Interviewer: The target is a YlxR domain-containing protein from Mycoplasmatota: MKTDKKYSRKSIVDNKIYPVASLVRFAKINNQFYFDPNIELKGRGTYCLDNETQINTLFSKRLLNKAFRQNIDQETYQKLKEEVEIWLNKKIIKESQM

The starting design is this nanobody: QVQLVESGGGMVQPGGSLRLSCAASGFTFSDYRMSWVRRAPGKGPEWVSSIRAGSGRKLYADSVKGRFTISRDNAKNTLYLQMNSLKPEDTALYYCAKTLDLSRPGGIDWGQGTQVTVSS

The two are predicted to dock like this:
Amino acid sequence: MKTDKKYSRKSIVDNKIYPVASLVRFAKINNQFYFDPNIELKGRGTYCLDNETQINTLFSKRLLNKAFRQNIDQETYQKLKEEVEIWLNKKIIKESQM
Amino acid sequence: QVQLVESGGGMVQPGGSLRLSCAASGFTFSDYRMSWVRRAPGKGPEWVSSIRAGSGRKLYADSVKGRFTISRDNAKNTLYLQMNSLKPEDTALYYCAKTLDLSRPGGIDWGQGTQVTVSS
Repeated sequence: MKTDKKYSRKSIVDNKIYPVASLVRFAKINNQFYFDPNIELKGRGTYCLDNETQINTLFSKRLLNKAFRQNIDQETYQKLKEEVEIWLNKKIIKESQM
Repeated sequence: QVQLVESGGGMVQPGGSLRLSCAASGFTFSDYRMSWVRRAPGKGPEWVSSIRAGSGRKLYADSVKGRFTISRDNAKNTLYLQMNSLKPEDTALYYCAKTLDLSRPGGIDWGQGTQVTVSS
């Protein structure tokens, strides 16, 4: 199923609006939390820009707690951070001219 | 100056094994996530495996799970990749990389690569 990639969403990091093509998503489904970079999952979601600066701010300030209105444990943040780091490194690697 | 020097590449038949090494200098090796990346002929770079600083958690691309083992020796500033059950599809130039860690400063640094050729 194709999603409409023309719409825009607010980044939880700076509260500014961006095209979804520039964003990554974090989703809550059945009280579980997921990294959803292709915006394919259902459930409640929050977004930030797909760059290192916003991603680092989201994790350092634990902004998912605000987005989902609950205390999210350190283990969940560590799991999500690892998934995001792997994804971001793969994106940078793929774009490099090594 | 960050320096990463790969070695251990070569030619092997399908089903063979190789062990790659990467000597690191110019940074605090134990503080950084390290990765192996490969570039097959005519293709772009492909992430193969990573190992975290601290915990040493290991991650693998689906295409190499069960066949490759990443490891590190922080006392020797050395990263390793044990490659077993090699396939022709594993033929590539293999690079050692100091990759992005959101908990640490600095971007990605690369070695020069070591060639692995798997053919009959």

How does it sit on the target?

Designer: Mostly against a helix spanning target residues K81 to K94, numbering each chain sequentially rather than by an antibody scheme. The framework covers the target's K90, I93 and nearby M98, while CDR2 meets its E82 and I86. In CDR1, R33 forms a salt bridge with target E85. CDR3 lies along the helix and reaches target E52. All structures and binding effects here are computed and would need confirming by experiment.

Interviewer: What happens with L59F/L102Y?

Designer: The model rates it less likely to bind. Originally, L59 in CDR2 rests on target I86, and L102 in CDR3 on target E52, K81 and E85. The variant has no reliable placement. The aromatic rings may be too bulky, but neither can be blamed alone.

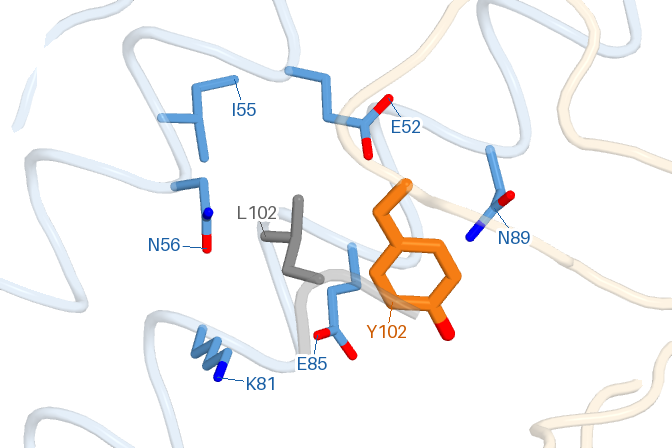
L102Y laid onto the earlier pose, with the old side chain gray, the new one orange, and target residues including E52, K81 and E85 blue. Dashes in these pictures mark polar contacts in a single prediction; a bond that most other predictions lack is treated as absent in the text.

Interviewer: And L100R/L102P, both in CDR3?

Designer: Predicted binding stays about the same. Both leucines lay against the target, with backbone hydrogen bonds to its N89 and E85 respectively, and neither replacement holds a steady contact. The binder shifts, bringing its W47 and S50 to target N89, which may compensate.

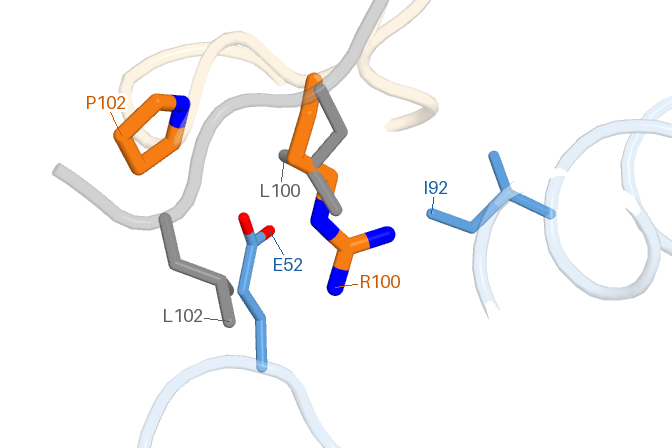
L100R/L102P near target E52 and I92, with the old binder laid onto the new pose.

Interviewer: What about reversing a CDR3 charge with D101K?

Designer: It is about as likely to bind, by the model. Aspartate sat near the like charge of target E85, whereas lysine grazes target E52. The pose moves, and binder R33 trades target E85 for E52, so any relief from repulsion comes with other changes.

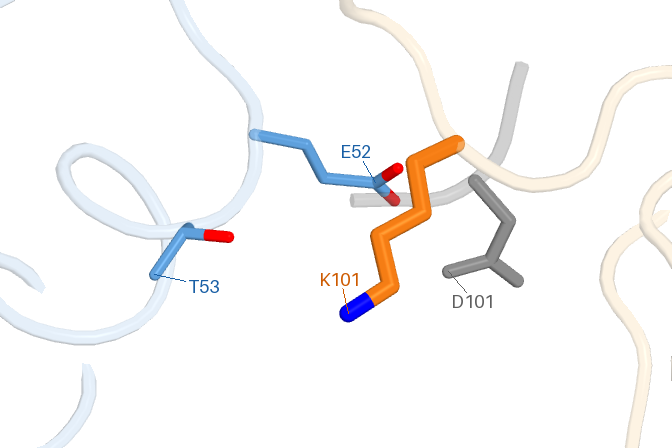
D101K near target E52 and T53, with the old binder laid onto the new pose.

Interviewer: How does T99N fare?

Designer: The prediction hardly moves. This CDR3 threonine lay against target N89, while the more polar asparagine finds no steady partner. In the shifted pose, binder W47 picks up target I86 and N89, perhaps offsetting the loss.

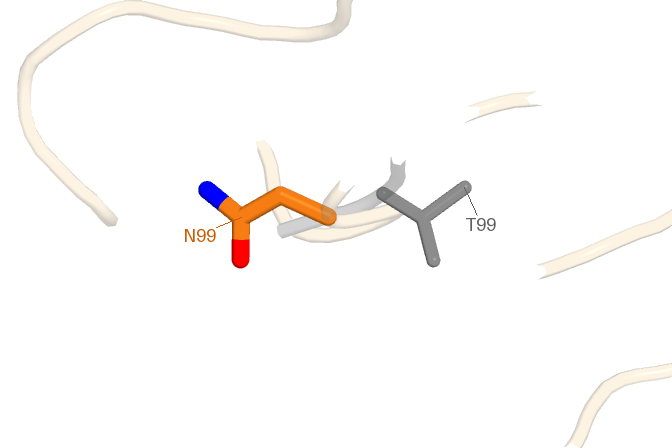
T99N, with the old binder laid onto the new pose.

Interviewer: And S103T, further along CDR3?

Designer: The model sees no real difference. Serine's hydrogen bond to target K81 gives way to a light touch on target K81 and E85, suggesting that bond contributes little.

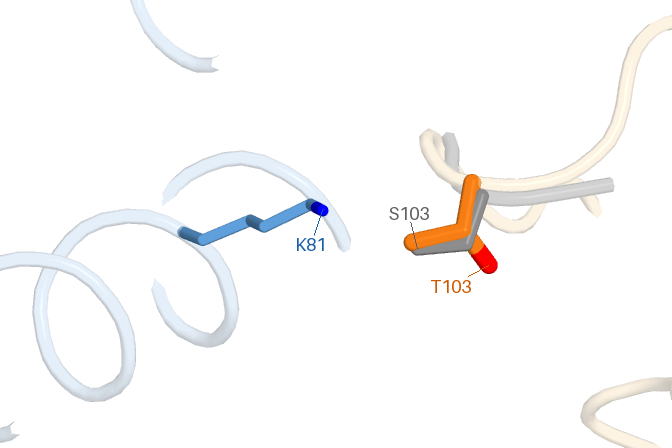
S103T beside target K81.

Interviewer: What does L100F do?

Designer: It leaves the modelled chance of binding level. The ring keeps leucine's contacts with target E52 and L88 and adds packing on N89 and I92. Binder S103 loses its hydrogen bond, however, and the broader coverage brings no net gain.

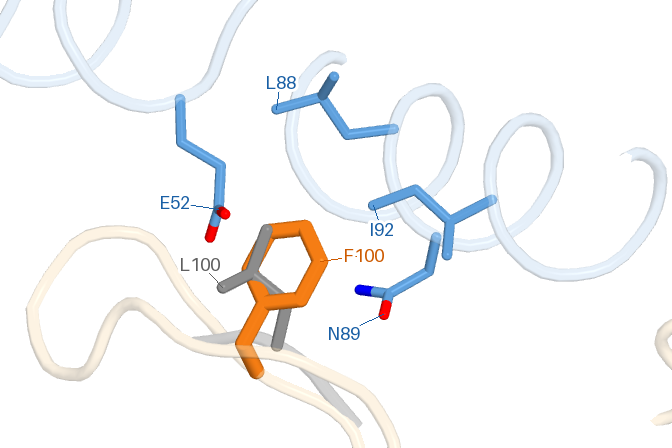
L100F among target E52, L88, N89 and I92.

Interviewer: What about R52V in CDR2?

Designer: Binding is predicted to be just as likely. Arginine only brushed target E82, and valine has no lasting contact, so little is exchanged. The starting design remains the current lead.

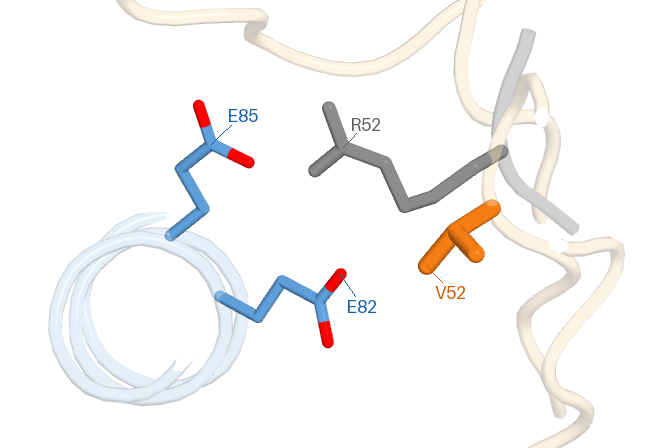
R52V near target E82 and E85.

Interviewer: And R33K/I108F?

Designer: The model puts it level with the current lead. In CDR1, lysine gives up the salt bridge to target E85 and skims N89. In CDR3, phenylalanine extends the packing from target I92 to I93 as well. The pose shifts, and the effects may cancel.

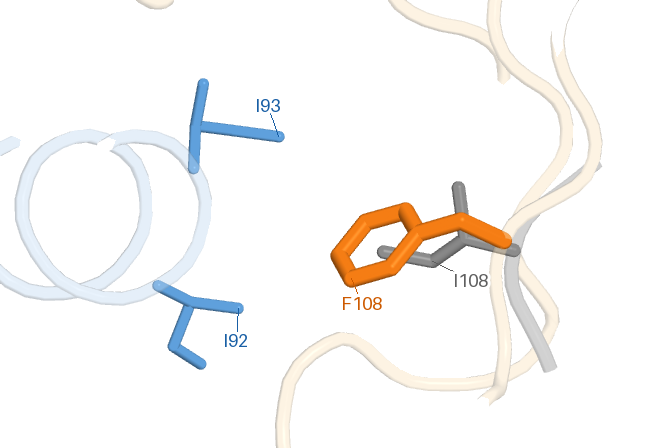
I108F near target I92 and I93, with the old binder laid onto the new pose.

Interviewer: What comes of R33Q?

Designer: This design is more likely to bind, by the model, and becomes the current lead. Glutamine replaces the salt bridge to target E85 with a hydrogen bond to N89. The binder resettles, its W47 meeting target I86 and N89 and its S50 bonding to N89. W47 made those gains in designs that did not improve, so the neutral amide may itself suit this spot better.

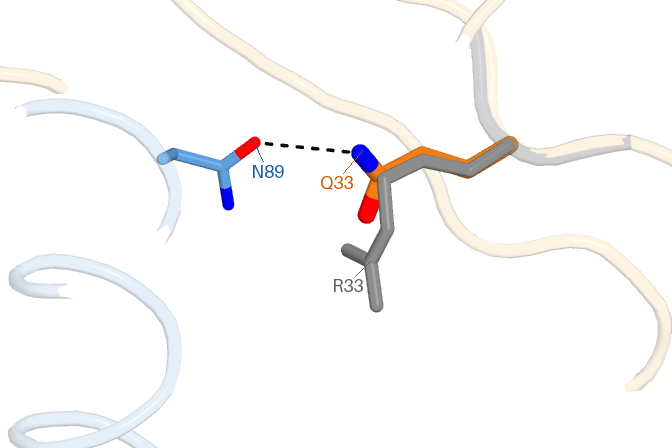
R33Q beside target N89, with the old binder laid onto the new pose.

Interviewer: What if R52L/D101K is added?

Designer: The predicted likelihood of binding rises, and both mutations join the current lead. In the R33Q pose, binder R52 formed a salt bridge with target E52, while binder D101 sat unfavorably near that same acid. After another shift, leucine lies against target E82 and I86, lysine grazes target E85, and binder Q33 loses its hydrogen bond. Hydrophobic packing and reduced repulsion could both help, but their shares cannot be separated.

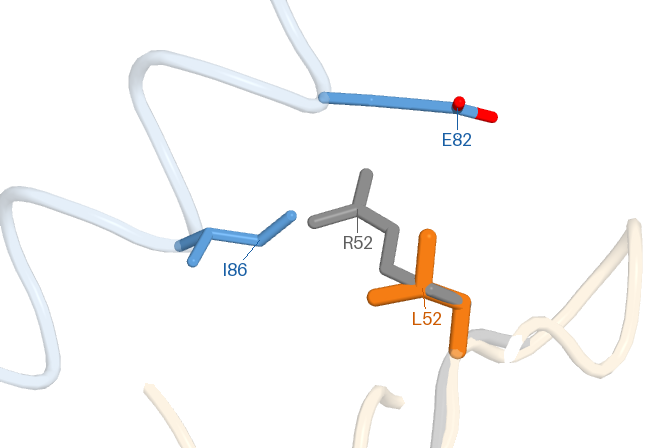
R52L near target E82 and I86, with the old binder laid onto the new pose.

Interviewer: How about G106D in CDR3?

Designer: It comes out less likely to bind in the model. Glycine lightly touched target E52, aspartate holds no contact, and binder L100 and I108 lose their packing on target E52 and I93 respectively. The loop may need glycine's flexibility, or tolerate an acid poorly near this acidic surface.

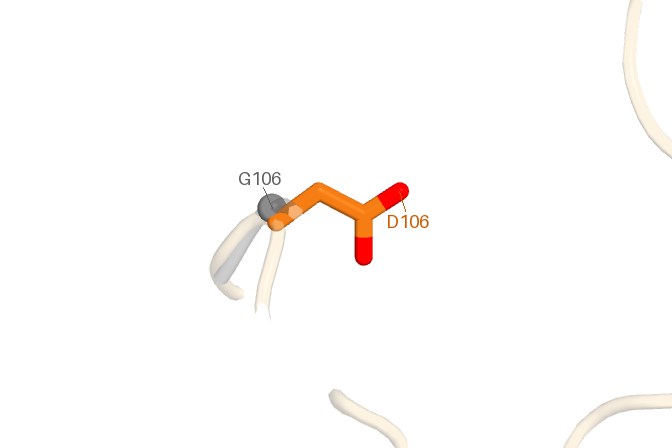
G106D in the binder.

Interviewer: And L100K/K101N?

Designer: By the model, binding becomes less likely. K100 keeps leucine's contacts and adds a salt bridge to target E52, while N101 skims target E85 as lysine did. Binder L102 loses target F59, and that hydrophobic contact may outweigh the new charge pair, though neither mutation is isolated.

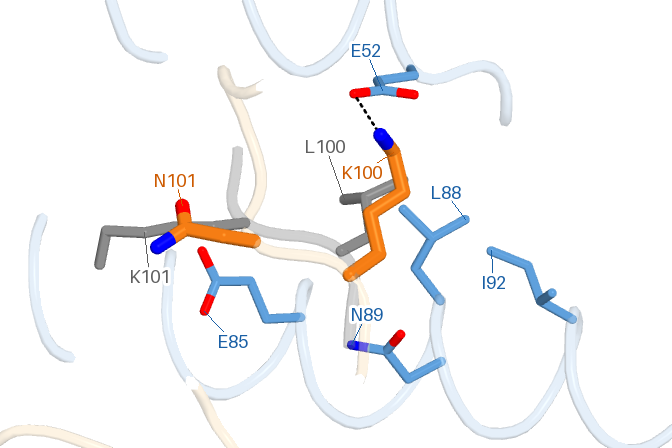
L100K/K101N among target E52, E85, L88, N89 and I92.

Interviewer: What does T99L do?

Designer: The model finds it more likely to bind, so it is carried into the current lead. Leucine rests on target N89 just as threonine did, so the contacts alone don't explain the gain. A larger nonpolar side chain may fill the space better.

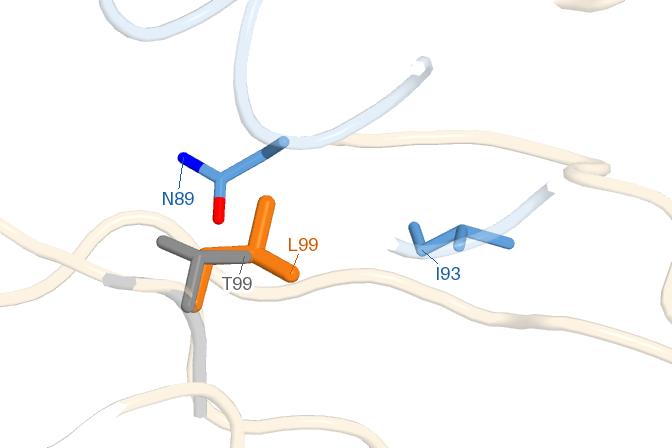
T99L beside target N89 and I93.

Interviewer: And L102K?

Designer: That design is far less likely to bind, according to the model. In the current lead, leucine nestles among target I55, N56, F59, K81 and E85, with a backbone hydrogen bond to E85. Lysine lies against target E52 instead, the pose shifts, and binder L52 loses its packing. A charge probably fits poorly in that partly hydrophobic pocket.

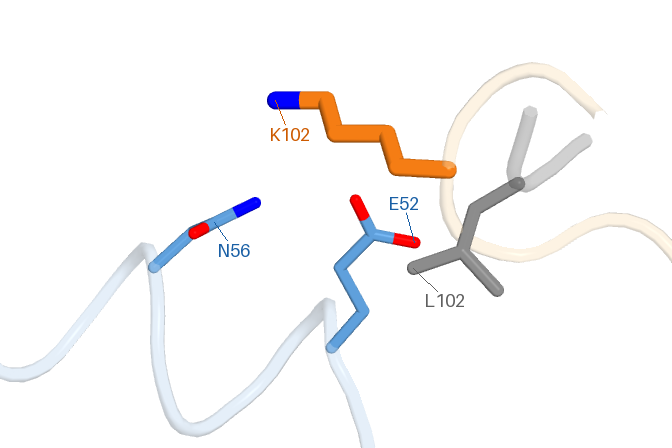
L102K near target E52 and N56, with the old binder laid onto the new pose.

Interviewer: What about R57T in CDR2?

Designer: Predicted binding is essentially unchanged, and the current lead keeps arginine. Threonine loses the salt bridges to target E82 and E83 and makes no steady contact. Such bridges may add little when water competes for the charges.

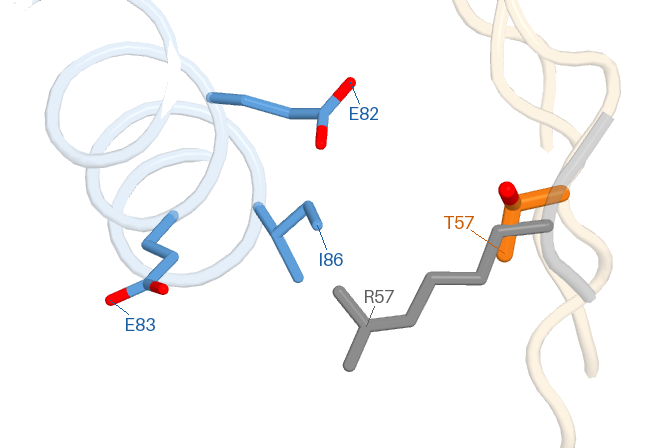
R57T near target E82, E83 and I86.

Interviewer: How does L52D compare?

Designer: It is less likely to bind, by the model. Leucine's packing on target E82 and I86 disappears, as does binder R57's bridge to target E83. Aspartate presumably covers the isoleucine poorly and is repelled by the neighboring glutamates.

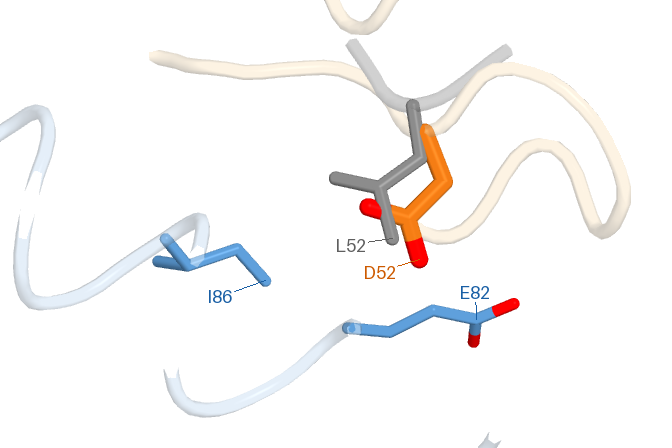
L52D near target E82 and I86.

Interviewer: And L99P?

Designer: The modelled chance of binding falls sharply. Proline still touches target N89, and binder L100 even gains target I92, so the contacts don't account for it. Proline's rigid backbone and missing amide hydrogen may disturb the base of CDR3.

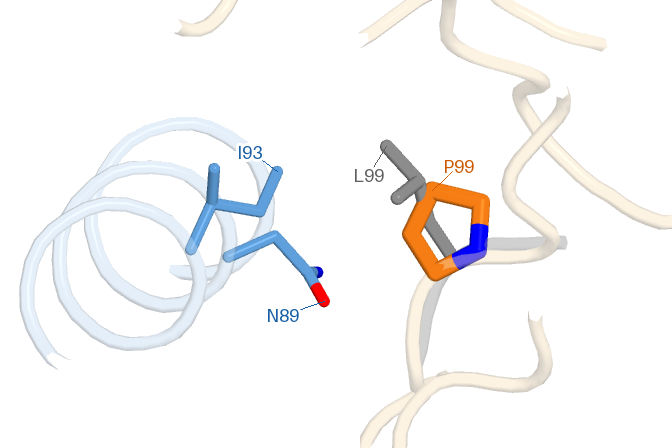
L99P beside target N89 and I93.

Interviewer: What happens with L100Y?

Designer: The model judges it less likely to bind. Tyrosine retains the packing on target E52 and the backbone bond to N89, adding contact with L88 and a hydrogen bond to N56. Those contacts leave the decline unexplained, although partly burying a hydroxyl can be costly.

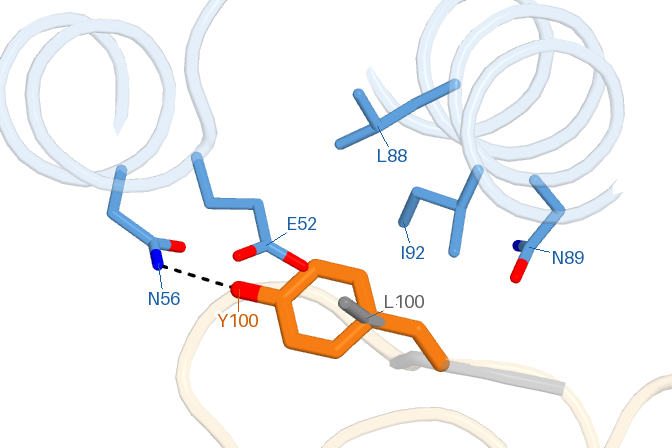
L100Y among target E52, N56, L88, N89 and I92.

Interviewer: Which design ranks highest overall?

Designer: R33Q/R52L/T99L/D101K, which has a confidently predicted interface and is far more likely to bind than the start, by the model: QVQLVESGGGMVQPGGSLRLSCAASGFTFSDYQMSWVRRAPGKGPEWVSSILAGSGRKLYADSVKGRFTISRDNAKNTLYLQMNSLKPEDTALYYCAKLLKLSRPGGIDWGQGTQVTVSS

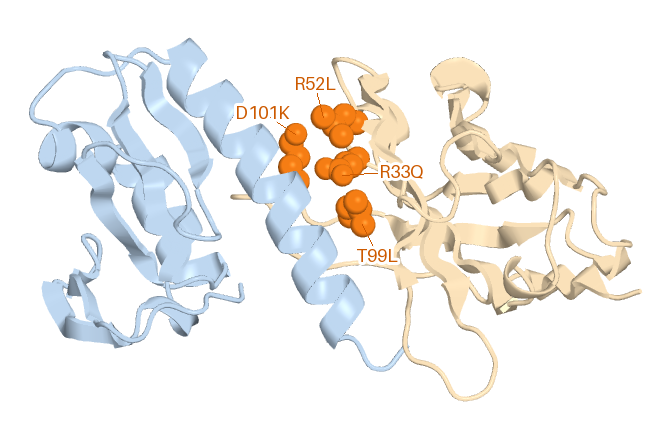
The final complex, with the target pale blue, the binder pale orange and the R33Q/R52L/T99L/D101K side chains as orange spheres.

Interviewer: So what does this target want from a binder?

Designer: The predictions favor nonpolar packing along its helices, despite its many acidic residues. Leucine suits binder position 52 against target E82 and I86, position 99 against target N89, position 100 against target E52, and position 102 in the pocket by target I55 and F59. Binder V37, P45, W47, I108 and W110 cover the patch around target I93 and M98. Glutamine is favored over arginine at binder position 33, and lysine at 101 is supported in company with leucine at 52.

In the best pose, the predictions argue against acids at binder positions 52 and 106, tyrosine at 100, and especially proline at 99 or lysine at 102. Extra salt bridges or larger rings do not reliably improve predicted binding.